The target is the importin N-terminal domain of human Importin-5.

Target sequence: QAEETYENIPGQSKITFLLQAIRNTTAAEEARQMAAVLLRRLLSSAFDEVYPALPSDVQTAIKSELLMIIQM

Starting minibinder: SLVLLFLNASRTFFDLEEREGLYDSDIYMKAIDAFSEYFKRVENPSEEEEEELEEFKKEFEERKKKAYEARGLPYEPSEENN

Nothing here is measured: every structure and every effect on binding is a computed prediction.

## Step 1: Asn8 and Ser10

We change the binder's asparagine 8 to aspartate and serine 10 to phenylalanine. Both sit in its first helix, Asn8 against target Ala36 and Val37, Ser10 against target Ile70. By your estimate, does this strengthen, weaken or preserve binding?

Result: It weakens predicted binding. No reliable bound arrangement emerges, and we cannot separate the two replacements. The starting design remains the current lead.

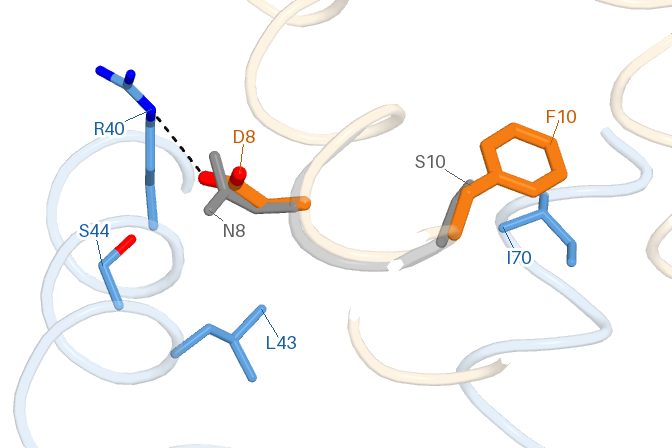
Asparagine 8 to aspartate and serine 10 to phenylalanine, overlaid near target Arg40, Leu43, Ser44 and Ile70, with old side chains gray, new ones orange and target residues blue. Only one of the repeated predictions is pictured each time, with dashes for its possible hydrogen bonds; only those that persist from model to model count as bonds in the text.

## Step 2: Ser1

Ser1, at the binder's tip, makes a backbone hydrogen bond to target Gln33. What would you anticipate from changing serine 1 to tyrosine?

Result: A predicted decline. Tyr1 rests against target Glu29, Glu30 and Gln33, but salt bridges to target Arg40 and Asp48 disappear. The bulky ring may shift the helix.

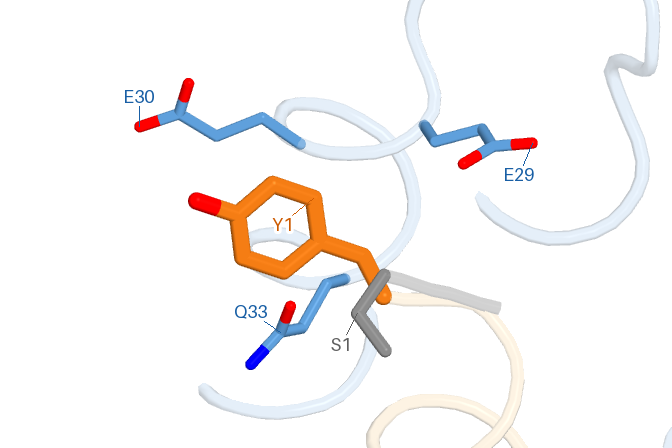
Serine 1 to tyrosine, beside target Glu29, Glu30 and Gln33.

## Step 3: Ser10

Now we change only serine 10 to tyrosine, where the binder touches target Ile70. Is binding up, down or flat?

Result: Down, in the model, which cannot place the binder confidently. Both aromatic replacements here accompany that uncertainty, suggesting limited room.

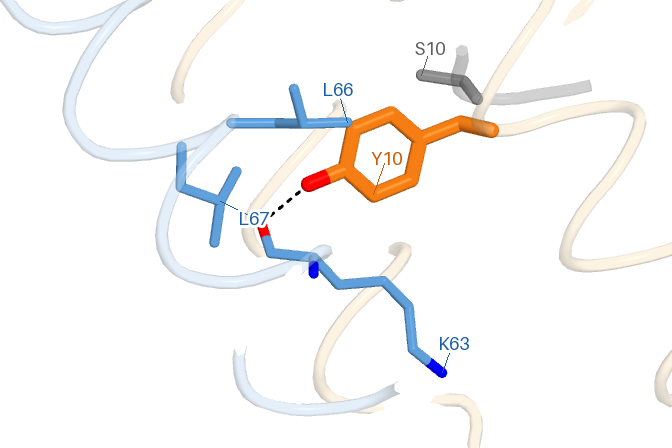
Serine 10 to tyrosine, overlaid near target Lys63, Leu66 and Leu67.

## Step 4: Arg19

Late in the first helix, binder Arg19 forms a salt bridge with target Asp48. Does changing arginine 19 to methionine raise, lower or preserve binding?

Result: It roughly preserves predicted binding, and we keep the current lead. Met19 lies against target Phe47, a nonpolar contact that may offset the lost charge pair.

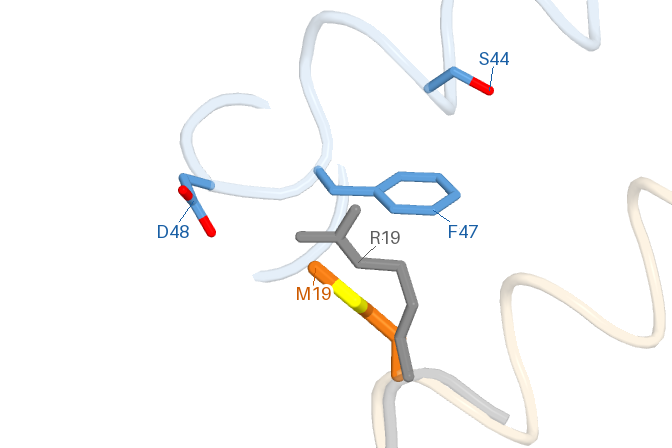
Arginine 19 to methionine, near target Ser44, Phe47 and Asp48.

## Step 5: Glu17

Glu17, in the binder's first helix, leans on target Lys63 and pairs with its charge. How is binding affected by changing glutamate 17 to alanine?

Result: Positively, by prediction, and this becomes the current lead. Ala17 only grazes Lys63, but binder Leu22 now reaches that lysine, and binder Glu20 hydrogen-bonds to target Tyr51. Glu20 already pairs with Lys63, so a second glutamate may obstruct more than it adds.

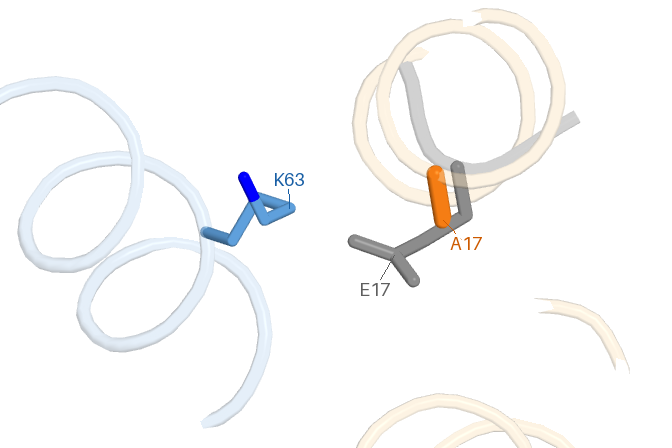
Glutamate 17 to alanine, beside target Lys63.

## Step 6: Ser1

With Ala17 in place, we again change serine 1 to tyrosine, at the backbone hydrogen bond to target Gln33. Is this a better binder than the current lead?

Result: No, it is predicted to be slightly poorer. The hydrogen bond survives and binder Leu2 gains contact with Gln33, so the contacts do not explain the dip.

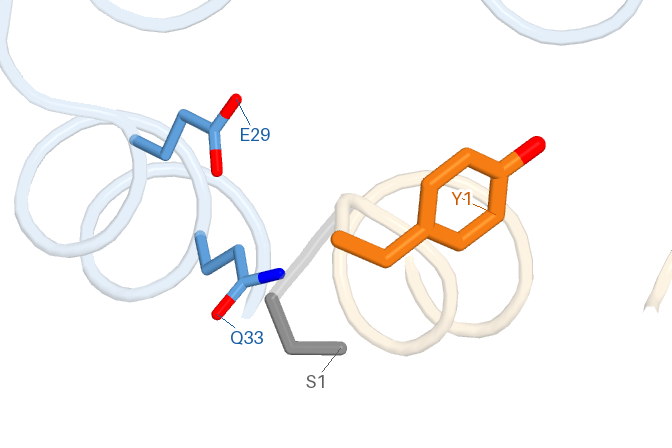
Serine 1 to tyrosine, beside target Glu29 and Gln33.

## Step 7: Leu5

Early in the first helix, binder Leu5 nestles against target Ile22, Arg32 and Gln33. Would you estimate that changing leucine 5 to methionine strengthens, weakens or preserves binding?

Result: It weakens binding greatly, by the computed estimate. With no dependable complex to inspect, we cannot say why so mild a replacement costs so much in this design.

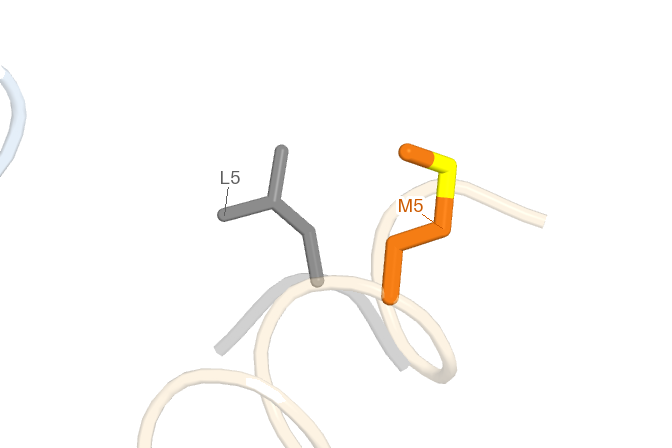
Leucine 5 to methionine, overlaid, with no target residue near enough to draw.

## Step 8: Phe6

Next along the helix, binder Phe6 rests on target Ile70. What outcome would you anticipate from changing phenylalanine 6 to lysine?

Result: A predicted improvement, and Lys6 joins Ala17 in the current lead. It still touches Ile70 and adds hydrogen bonds to the target backbone at Ile70 and Met72. Lysine probably suits this helix end because its carbon chain covers nonpolar surface while its amine reaches exposed carbonyls.

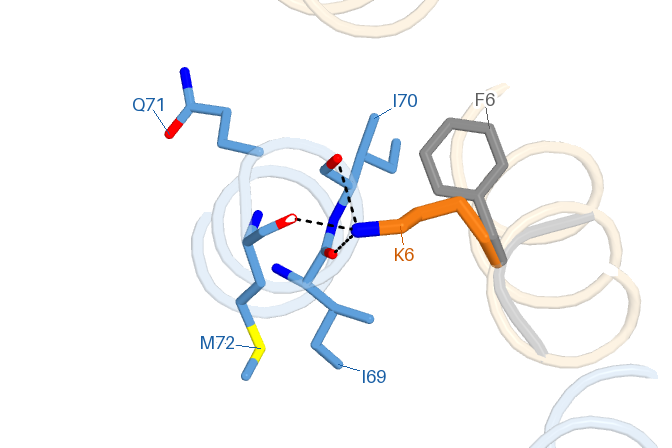
Phenylalanine 6 to lysine, near target Ile69, Ile70, Gln71 and Met72.

## Step 9: Leu4 and Ala17

In the first helix, binder Leu4 touches target Gln33, while Ala17 hardly reaches target Lys63. We change leucine 4 to phenylalanine and alanine 17 to glutamate: up, down or flat?

Result: Down, as modelled. Phe4 still touches Gln33 and Glu17 regains its salt bridge, but binder Glu20 loses its hydrogen bond to target Tyr51. Reversing step 5 plausibly contributes, though neither replacement is isolated.

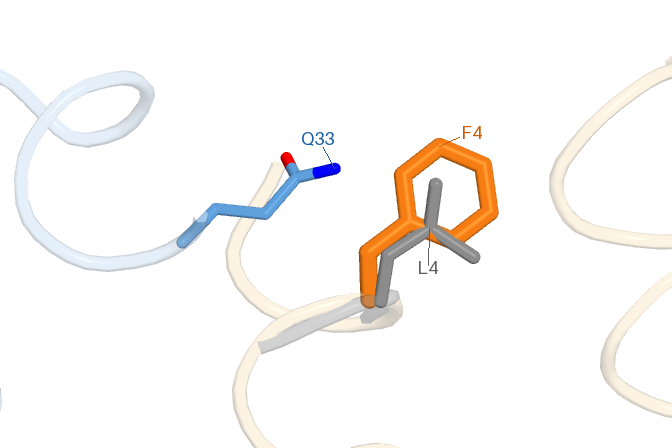
Leucine 4 to phenylalanine, beside target Gln33.

## Step 10: Leu5 and Glu80

Binder Leu5 meets target Ile22, Arg32 and Gln33; Glu80, in the binder's tail, makes no lasting target contact. Does changing leucine 5 to methionine and glutamate 80 to phenylalanine raise, lower or preserve binding?

Result: It raises predicted binding, and both enter the current lead. Met5 keeps leucine's partners, Phe80 finds no steady partner, and Phe35 in the binder's second helix reaches target Ile70. Neither replacement alone can be credited here. The contrast with step 7 suggests that the surrounding sequence matters.

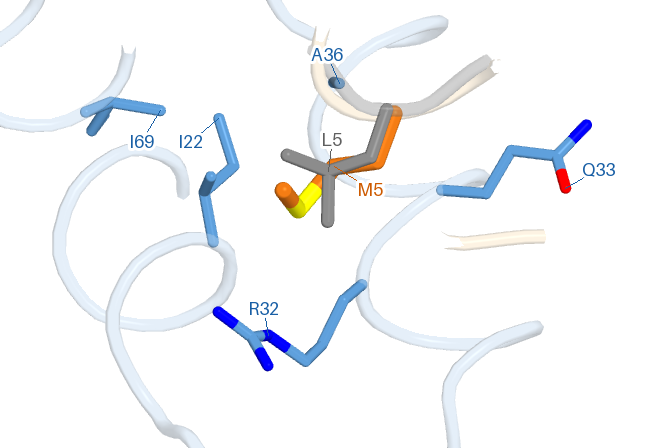
Leucine 5 to methionine, among target Ile22, Arg32, Gln33, Ala36 and Ile69.

## Step 11: Phe13

Midway along the first helix, binder Phe13 lies across target Lys63, Leu66 and Ile70. How does changing phenylalanine 13 to leucine affect binding?

Result: Negatively, the model predicts. Leu13 keeps those partners and adds target Leu67, but binder Asn8 loses a hydrogen bond to target Arg40, and binder Thr12 leaves target Leu43. The broad ring may seat the helix better.

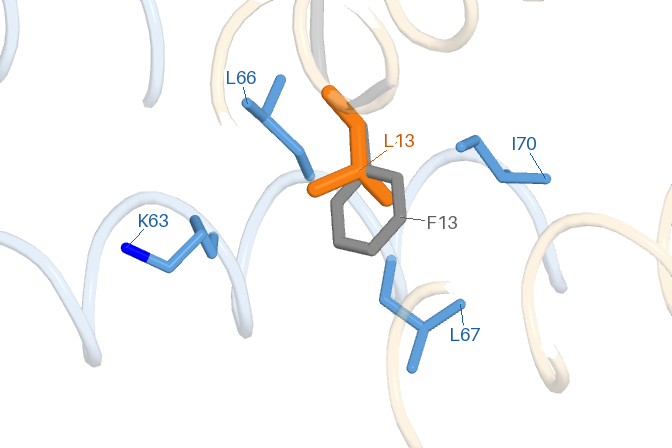
Phenylalanine 13 to leucine, against target Lys63, Leu66, Leu67 and Ile70.

## Step 12: Ala9

One turn earlier, binder Ala9 only brushes target Ala36, Leu66 and Ile69. Does changing alanine 9 to leucine give a better binder than the current lead?

Result: No, a poorer one by prediction. Leu9 reaches target Ile22, Ala36, Ile69 and Ile70, yet binder Lys6 and Asn8 lose their hydrogen bonds to target Met72 and Arg40, respectively. The extra bulk probably displaces its neighbors.

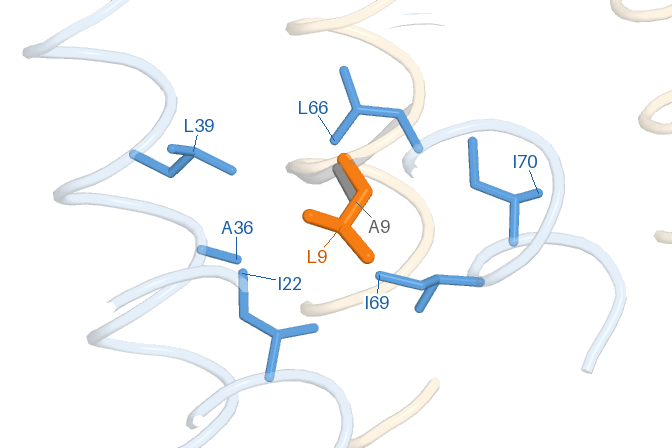
Alanine 9 to leucine, among target residues including Ile22, Ala36, Ile69 and Ile70.

## Step 13: Leu4 and Ala17

Binder Leu4 still meets target Gln33, and Ala17 skims target Lys63. Does changing leucine 4 to threonine and alanine 17 to glutamate strengthen, weaken or preserve binding?

Result: It weakens binding, by the model's estimate. Thr4 keeps Gln33 and Glu17 pairs with Lys63, but both contacts gained in step 5 vanish. That again casts suspicion on Glu17, without clearing Thr4.

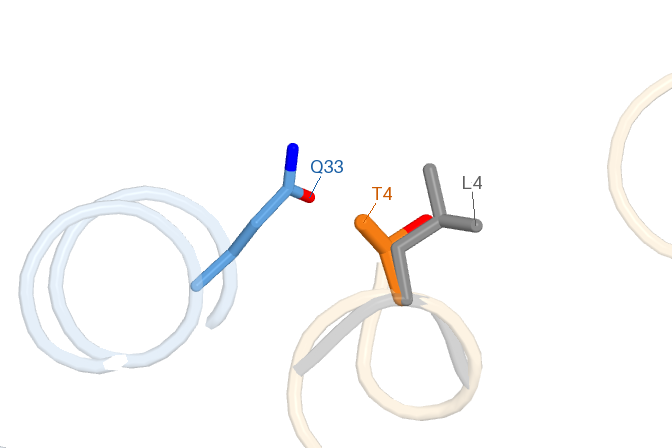
Leucine 4 to threonine, beside target Gln33.

## Step 14: Met5

Binder Met5 touches target Ile22, Arg32 and Gln33. What would you anticipate from changing methionine 5 to leucine, keeping Phe80?

Result: A predicted decline, so methionine itself helps in this sequence. Leu5 meets the same partners, but binder Asn8 loses its hydrogen bond to target Arg40. With Lys6 and Phe80 present, flexible methionine may let the helix settle more favorably.

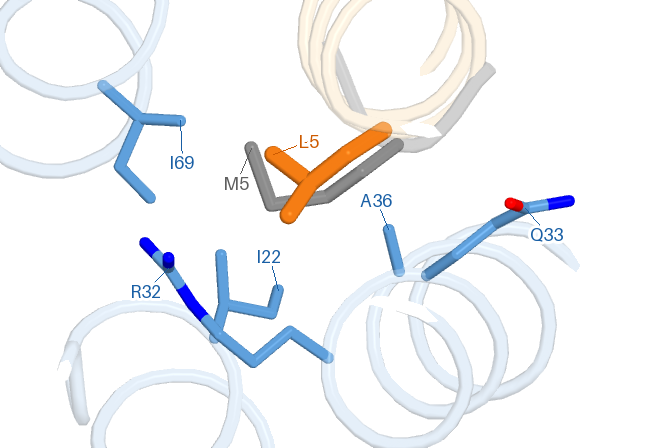
Methionine 5 to leucine, among target Ile22, Arg32, Gln33, Ala36 and Ile69.

## Step 15: Arg11

In the first helix, binder Arg11 lies against target Arg40, bringing two positive charges close. After changing arginine 11 to tyrosine, is binding up, down or flat?

Result: About flat, as computed, so Arg11 stays. Tyr11 keeps the contact without the charge, suggesting that the repulsion costs little.

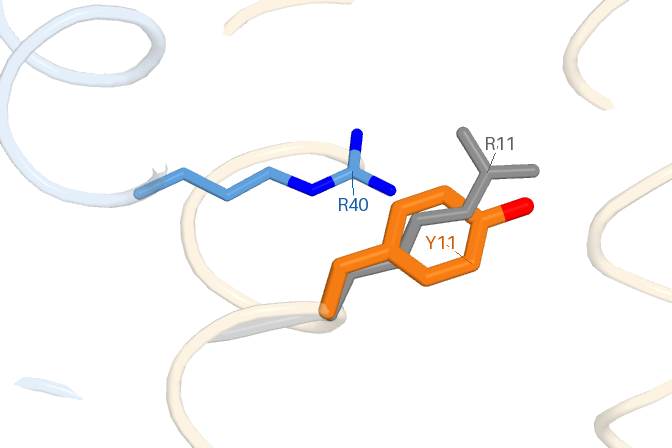
Arginine 11 to tyrosine, beside target Arg40.

## What this target wants

The best design comes from step 10. It carries Met5, Lys6, Ala17 and Phe80, and is predicted to bind far better than the start, with a confidently modelled interface.

Final sequence: SLVLMKLNASRTFFDLAEREGLYDSDIYMKAIDAFSEYFKRVENPSEEEEEELEEFKKEFEERKKKAYEARGLPYEPSEFNN

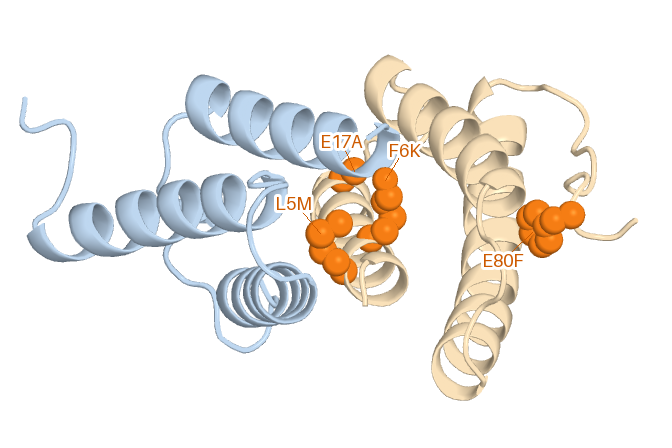
The final complex, with the target pale blue, the binder pale orange and the replaced side chains as orange spheres.

The predictions favor a binder whose first helix carries most of the interface, with Met5 against target Ile22, Arg32 and Gln33, Thr12 and Leu16 against target Leu43, and aromatic Phe13 across target Lys63, Leu66 and Ile70. Around these they favor polar side chains: binder Lys6 for the backbone of target Ile70 and Met72, Asn8 for target Arg40, and Glu20 for target Tyr51 and Lys63.

They also favor small residues at binder positions 1, 9, 10 and 17, while positions 11 and 19 tolerate the uncharged replacements tried. Methionine's advantage at position 5 depends on the rest of the sequence. Above all, the predictions argue against adding bulk or a salt bridge at the expense of neighboring contacts.